The target is the ribosomal processing cysteine protease Prp from Erysipelotrichaceae.

Target sequence: MIHIAVNESNHRIVDLEIKGHAGSDVYGHDLVCAVVSGIGTGLCNALDELCGVKDIVVEEGHISIHIQHPSERTELILRTGLIQLQTAMEANRKFIIIKISEV

Starting nanobody, numbered sequentially along the chain: QVQLVESGGGSVQAGGSLRLSCAASGSTSSLKMMGWFRQAPGKEREGVAALDLKYGTEYYANSVKGRFTVSLDNAKNTVYLQMNSLKPEDTALYYCAASPVPSTGLGSEENYDYWGQGTQVTVSA

Computed backbone of the complex, before any changes:
């Protein structure tokens, strides 16, 4: 199960975390992990290159993003990435869960 | 055209659990969001949890994060709120709400078109 947790403050994303694996010998589960990893790492690179976001951790089975100074630019990029992750979840509901909380 | 009926409220001691149900009837295929609000005495009604019916994204208020879970039974057109580790501060009238318009968050009262009558939850110390 891949767990995606998002925290919002004042209607802007301040944290996004991706944890876990689809983790199975079943054919096609590696593709779910590849899709989520591609979206997640692309999101991290976009935030770094376009907004200078440096509070990013990328490890095996774990991506973590923290936004110290939310802006229109970071929000647009993060919302785009979140929509892509939701799209992946719609096609793979057994393997992906997204939770969004206000902080 | 949509009717919402809550059930499952009651009294419980702190640390206990309750499961609220919201049965939807009528033109339910048009709905995009379903959620739970609560109103404690003397306070404004606040969003608690919501479910995006297209993607399955779950939304939570900070005060209930990790304790409450929203879920859907499509076959019964019923949304649930599983409430664990209840605190006296959770005492409120709980309302089910629904909208034909998707939301990017928990939403405010104005974002929801259909409302239930509410079910009381009381948590004693």
């Amino acid at each position: 199960m891949i767990h995606i947790a998002v925290n919002e403050s004042n209607h802007r994303i301040v944290d996004l975390e991706i944890k876990g694996h689809a983790g199975s010998d079943v054919y096609g589960h590696d593709l779910v992990c590849a899709v989520v990893s591609g979206i997640g790492t692309g999101l991290c690179n976009a935030l770094d290159e376009l907004c200078g976001v440096k509070d990013i951790v990328v490890e095996e089975g774990h991506i973590s993003i923290h936004i110290q100074h939310p802006s229109e630019r970071t929000e647009l990029i993060l919302r785009t990435g979140l929509i892509q992750l939701q799209t992946a979840m719609e096609a793979n509901r057994k393997f992906i869960i997204i939770k969004i909380s206000e902080v | 055209q949509v009717q919402l009926v809550e059930s499952g409220g009651g009294s419980v001691q702190a640390g206990g659990s309750l499961r609220l149900s919201c049965a939807a009837s009528g033109s339910t295929s048009s709905l995009k969001m379903m959620g739970w609000f609560r109103q404690a005495p003397g306070k404004e009604r606040e969003g608690v949890a919501a479910l995006d019916l297209k993607y399955g994204t779950e939304y939570y208020a900070n005060s209930v994060k990790g304790r409450f879970t929203v879920s859907l039974d499509n076959a019964k057109n019923t949304v649930y709120l599983q409430m664990n580790s209840l605190k006296p501060e959770d005492t409120a009238l709980y309302y089910c709400a629904a909208s034909p318009v998707p939301s990017t968050g928990l939403g405010s009262e104005e974002n929801y078109d259909y409302w239930g009558q509410g079910t009381q939850v009381t948590v004693s110390a």

All structures and binding outcomes described here are computational predictions, and none has been measured experimentally.

## Step 1: T104P

The first substitution, T104P, places proline in the binder's CDR3, where Thr104 only grazes the target's Glu8 and Arg79. Predicted binding is weaker, so the starting sequence remains the working design. The variant cannot be placed reliably on the target. Proline restricts the backbone and may distort the loop.

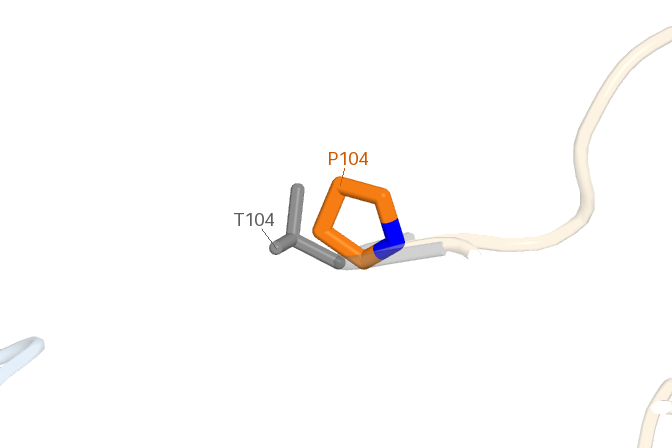
The T104P site, with the old side chain in gray and the new in orange; target residues, blue in other close-ups, are too distant to appear. The close-ups each come from a single predicted structure, whose polar contacts are dashed; some don't hold up in repeat predictions, and the text doesn't count them.

## Step 2: T104V and L106V

T104V and L106V put two β-branched valines in CDR3, replacing Thr104 and a leucine that lightly touches the target's Glu102. The pair is predicted to destabilize the complex and is dropped. No dependable binding geometry emerges, and this step cannot apportion the loss between the substitutions.

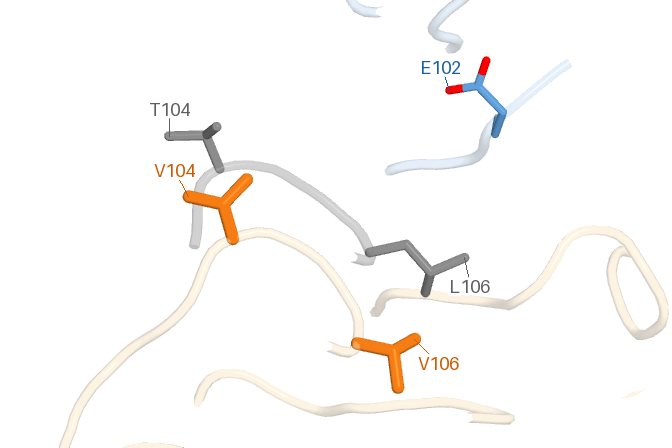
T104V and L106V, shown with the target's Glu102.

## Step 3: Y55D

In CDR2, Y55D exchanges an aromatic ring lying against the target's Gln86 and Glu90 for a short carboxylate side chain. The modelled interface improves greatly, and Y55D enters the working design.

Asp55 rests against the target's helical residues Met89 and Glu90 and makes a backbone hydrogen bond to its Arg93. The neighbouring binder residue, Lys54, now forms a salt bridge with Glu90. A smaller side chain plausibly lets the loop settle against the helix, while nearby Arg93 may help accommodate the negative charge.

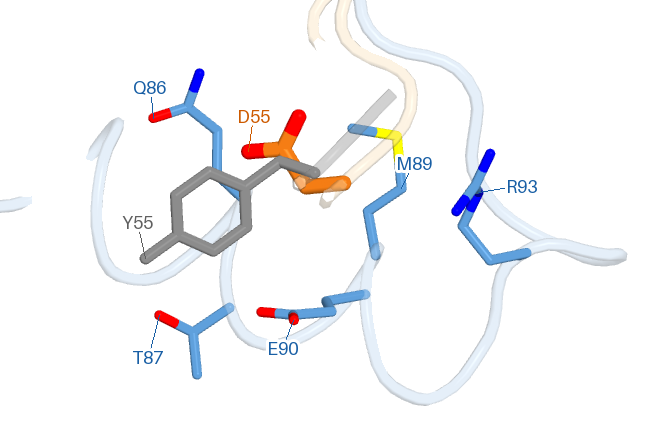
Y55D among the target's Gln86, Thr87, Met89, Glu90 and Arg93.

## Step 4: T104Y and L106M

T104Y and L106M bring an aromatic ring and a flexible thioether to the CDR3 positions that skim the target's Glu8, Arg79 and Glu102. Computed binding goes down sharply, and neither is kept. The variant's position on the target is uncertain, and such marginal original contacts do not account for so large a loss.

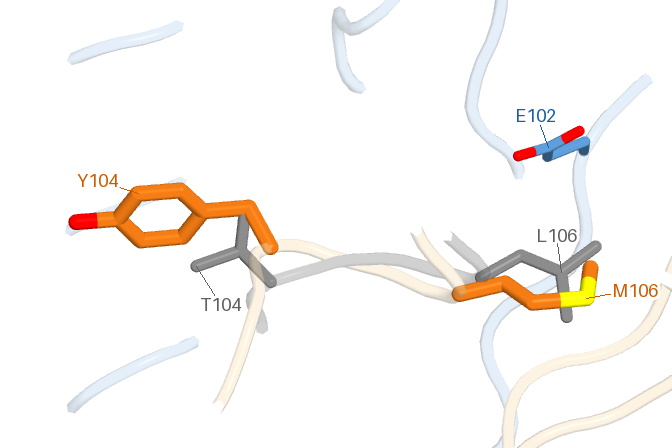
T104Y and L106M overlaid on the working design's pose, beside the target's Glu102.

## Step 5: K54Y and T57L

K54Y and T57L replace two polar CDR2 residues. Lys54 has a salt bridge to the target's Glu90 and a backbone hydrogen bond to its Arg93, while Thr57 hydrogen-bonds to the target's Gln86 and lies against its Ile98 and Ile100. Predicted binding is much weaker, and the working design stands.

The new contacts cannot be assigned with confidence. Tyrosine lacks the charge for the salt bridge and leucine the hydroxyl for the hydrogen bond, so either or both could be responsible.

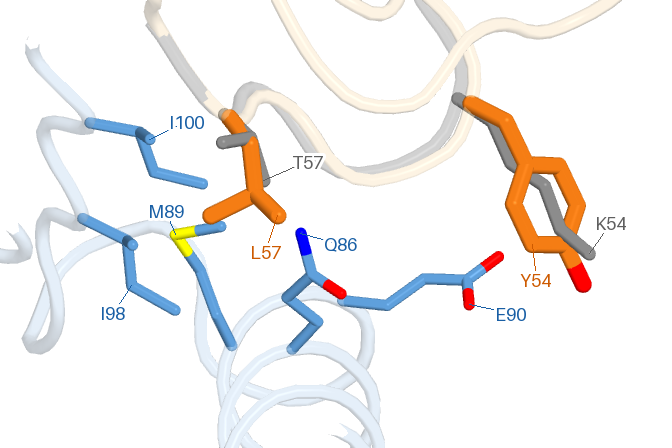
K54Y and T57L superimposed on the earlier pose, with the target's Gln86, Met89, Glu90, Ile98 and Ile100.

## Step 6: E109I

E109I makes an acidic CDR3 position hydrophobic; Glu109 has no persistent contact with the target. Computed binding is essentially unchanged, and glutamate is retained. Ile109 does not engage the target either, which probably explains why so different a side chain matters so little.

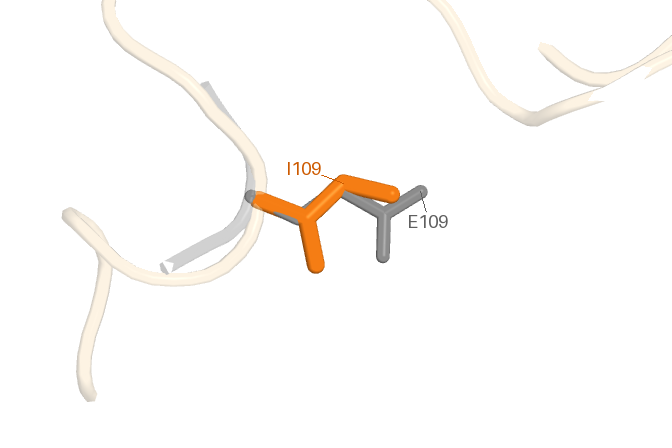
The E109I site, with no target residue near enough to draw.

## Step 7: T104S

T104S keeps the hydroxyl of the binder's Thr104, at the fringe of the target's Glu8 and Arg79, but removes its methyl group. The modelled interface deteriorates severely, and serine is not adopted. The prediction settles on no clear arrangement. An effect on loop shape is possible, but the contacts offer no explanation.

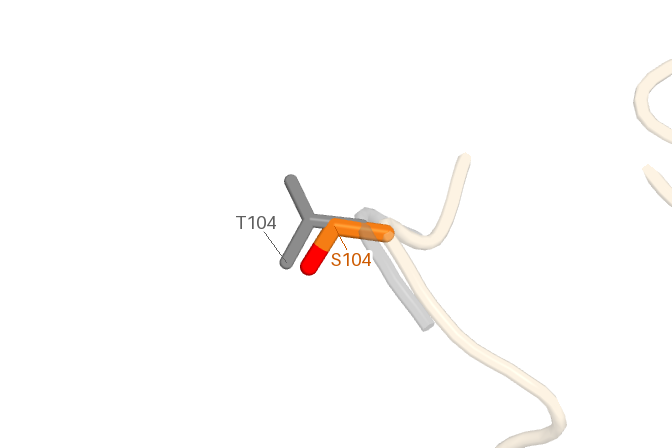
The T104S site, with no target residue in drawing range.

## Step 8: D55I

D55I puts a branched hydrocarbon in place of the binder's Asp55, which contacts the target's Met89, Glu90 and Arg93. The substitution is predicted to destabilize the complex strongly, so aspartate stays. Although the variant has no reliable placement, aspartate has now outperformed both tyrosine and isoleucine, suggesting that this partly charged surface prefers a small polar partner despite the nearby methionine.

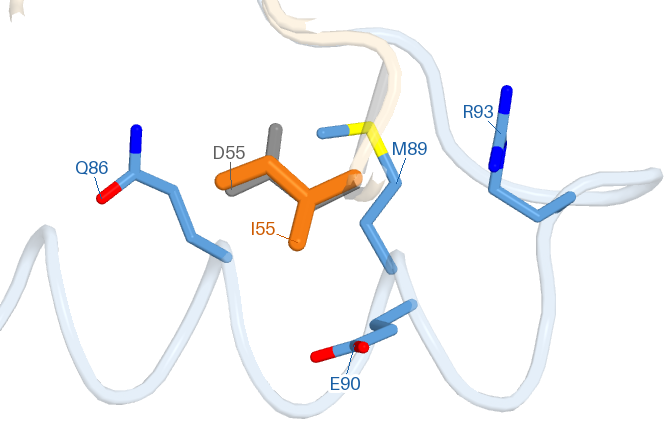
D55I laid onto the earlier pose, with the target's Gln86, Met89, Glu90 and Arg93.

## Step 9: T104V

T104V, now made alone, swaps the hydroxyl of the binder's Thr104 for a methyl group, preserving the shape that brushes the target's Glu8 and Arg79. Predicted binding is far weaker, and threonine remains. The bound geometry is again unresolved. Valine is therefore unfavourable in this background without L106V, for reasons the faint contacts do not reveal.

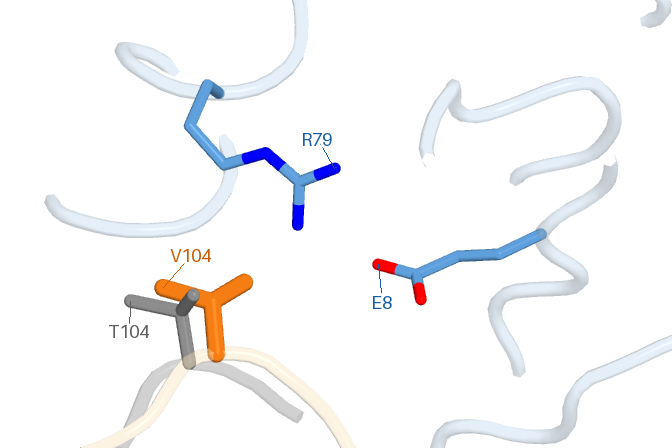
T104V with the target's Glu8 and Arg79.

## Step 10: G105S

G105S adds a small polar side chain to CDR3 at Gly105, which has no lasting contact with the target. Computed binding goes up, and the working design now carries Y55D and G105S.

Ser105 likewise forms no steady contact, and a backbone hydrogen bond between the binder's Asn62 and the target's Glu102 is lost. The gain may thus be indirect, perhaps because serine limits the flexibility of the loop.

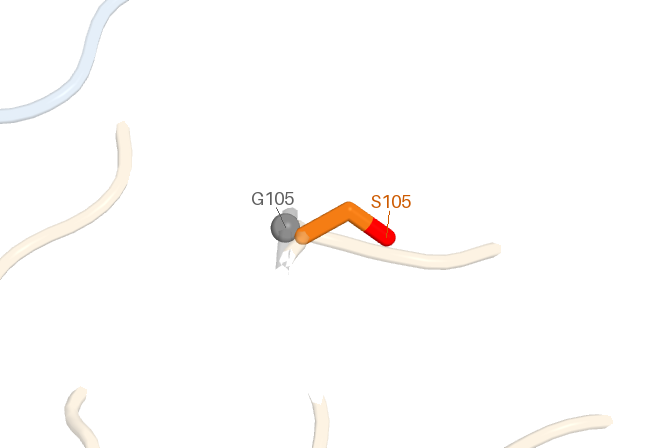
The G105S site, with no target residue close enough to show.

## Step 11: T57S

T57S removes a methyl group from the binder's Thr57, which at this stage hydrogen-bonds to the target's Gln86 and leans on its Ile100. The modelled interface deteriorates markedly, and the substitution is discarded. No trustworthy pose is obtained. Since serine keeps the hydroxyl, threonine's branch probably matters, either by covering Ile100 or by orienting the hydrogen bond.

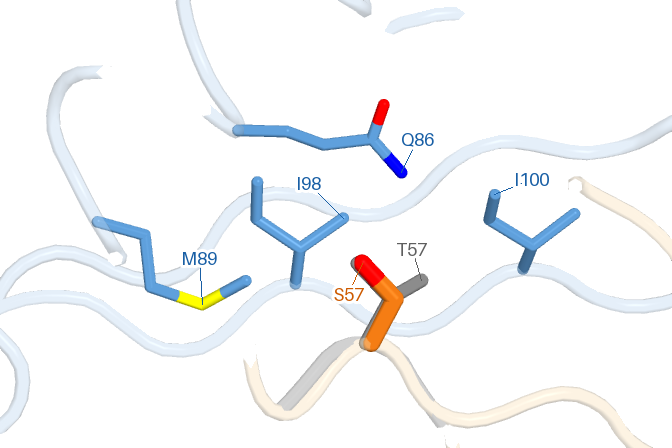
T57S overlaid on the earlier pose, with the target's Gln86, Met89, Ile98 and Ile100.

## Step 12: E58V

E58V alters a CDR2 residue that pairs backbone to backbone with the target's strand at Ile98 and Ile100 and lies alongside its Lys99. Computed binding drops steeply, so Glu58 is kept. The valine variant cannot be positioned with confidence. Its backbone could in principle make the same bonds, which suggests that the long acidic side chain is valuable beside the positively charged lysine.

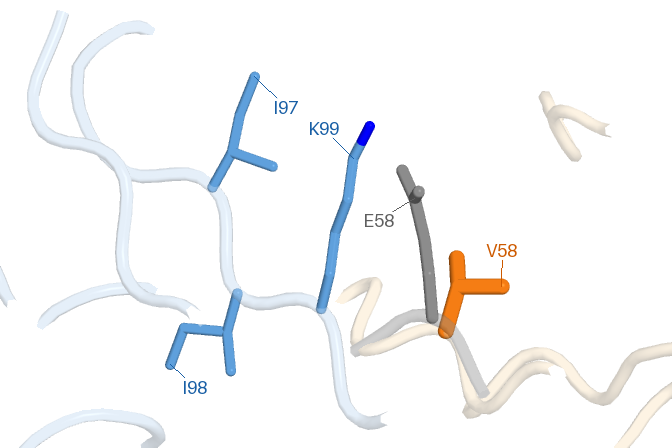
E58V superimposed on the earlier pose, with the target's Ile97, Ile98 and Lys99.

## Step 13: L53I and K54R

L53I and K54R are conservative CDR2 substitutions. Leu53 has no regular target contact, whereas Lys54 bonds to the target's Glu90 and Arg93. Together they are predicted to destabilize the complex greatly, and neither is carried forward.

Ile53 just reaches Arg93. Arg54 still lies against Glu90 but loses both the salt bridge and the backbone hydrogen bond, although the binder's Asn62 regains its bond to the target's Glu102. Positive charge alone seems insufficient at position 54, though the altered branching at position 53 could also have shifted the loop.

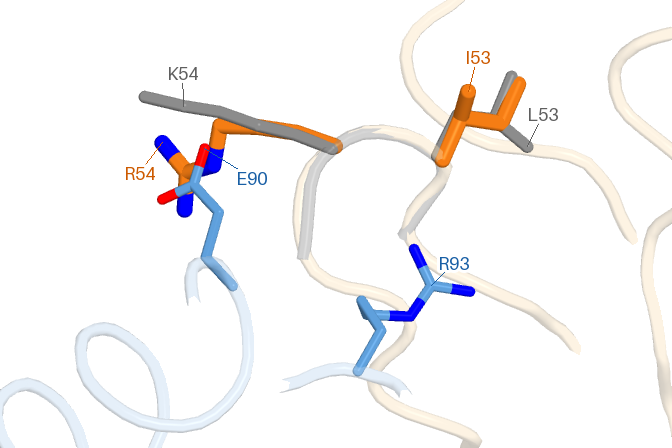
L53I and K54R beside the target's Glu90 and Arg93.

## Step 14: M34V and T104R

M34V shortens a CDR1 residue with no sustained target contact, and T104R puts a long cationic side chain where threonine grazes the target's Glu8 and Arg79. Predicted binding is stronger, and both join the working design. Neither Val34 nor Arg104 touches the target consistently, so the contacts leave the gain unexplained, and it cannot be credited to either alone.

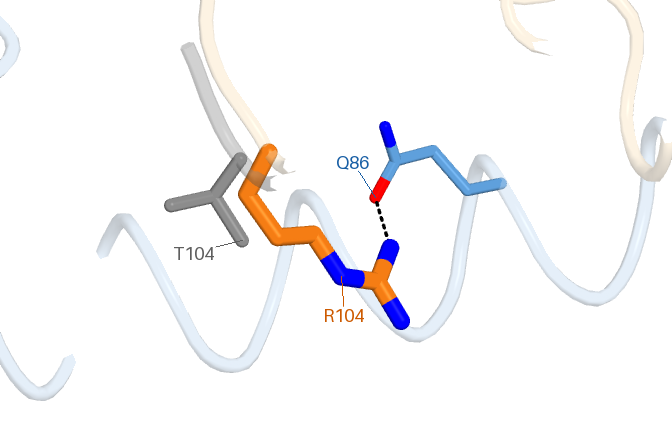
T104R with the target's Gln86.

## Step 15: S99A

S99A removes the hydroxyl from the binder's Ser99, a CDR3 residue without a stable partner on the target. The modelled interface is about as favourable as before, and serine stays. Ala99 finds no partner either, consistent with a hydroxyl that contributes little.

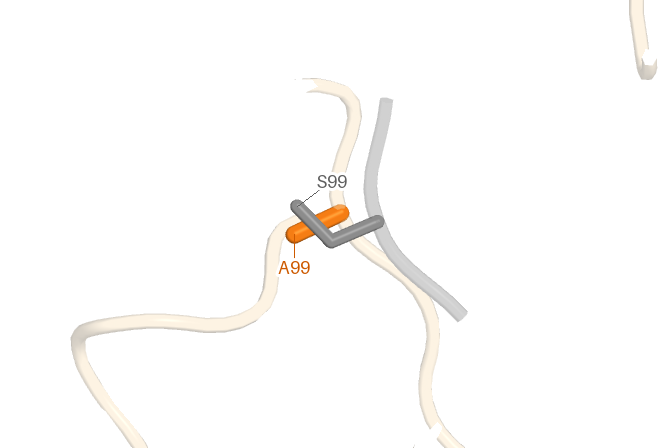
The S99A site, with no target residue near enough to appear.

## Step 16: G56N and Y59V

In CDR2, G56N adds a side chain where glycine lightly touches the target's Met89, Arg93 and Ile98, and Y59V removes a ring resting on its Ile100. Predicted binding is much weaker, leaving the working design unchanged. No well-defined complex results. Asparagine may crowd or strain the turn, and valine may cover Ile100 poorly, but these effects cannot be separated.

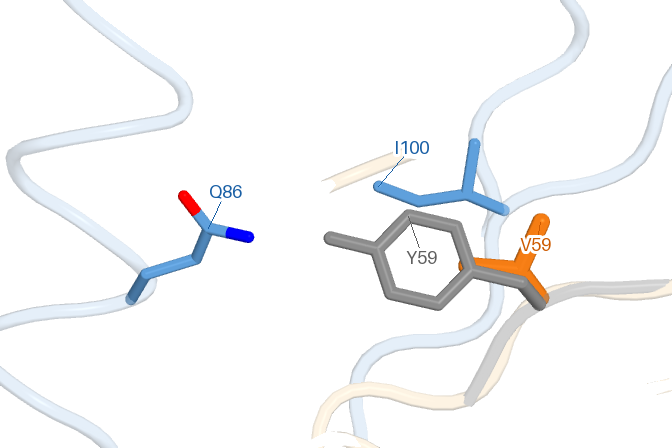
Y59V laid onto the earlier pose, with the target's Gln86 and Ile100.

## The resulting design

The best design overall carries M34V, Y55D, T104R and G105S. Its interface is confidently modelled, and its predicted binding is far stronger than that of the starting nanobody.

Final sequence: QVQLVESGGGSVQAGGSLRLSCAASGSTSSLKMVGWFRQAPGKEREGVAALDLKDGTEYYANSVKGRFTVSLDNAKNTVYLQMNSLKPEDTALYYCAASPVPSRSLGSEENYDYWGQGTQVTVSA

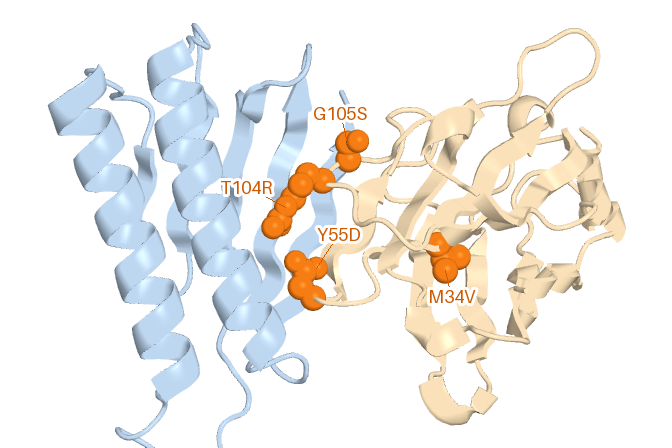
The whole final complex, with the target pale blue, the binder pale orange and side chains that differ from the start as orange spheres.

The predictions favour a binder that engages Prp through CDR2 and the adjoining framework. The binder's Glu58, Tyr60 and Asn62 make backbone hydrogen bonds along the target's strand at Ile98, Ile100 and Glu102. Its Tyr59 covers Ile100, and its Lys65 hydrogen-bonds to the target's Asn7, although the framework positions remain untested. Beside the helix, the binder's Leu53 and Lys54 make backbone hydrogen bonds to the target's Arg93.

The preferred binder side chains are lysine at 54 for the target's Glu90, a small acidic residue at 55, threonine at 57 for its Gln86 and Ile100, and glutamate at 58 beside its Lys99. The models disfavour bulky or hydrophobic residues at 55, serine at 57, valine at 58 and all the paired CDR2 substitutions tried. CDR3 needs care despite its sparse contacts: the predictions favour serine at 105, but disfavour every variant tried at 104 except arginine introduced together with M34V.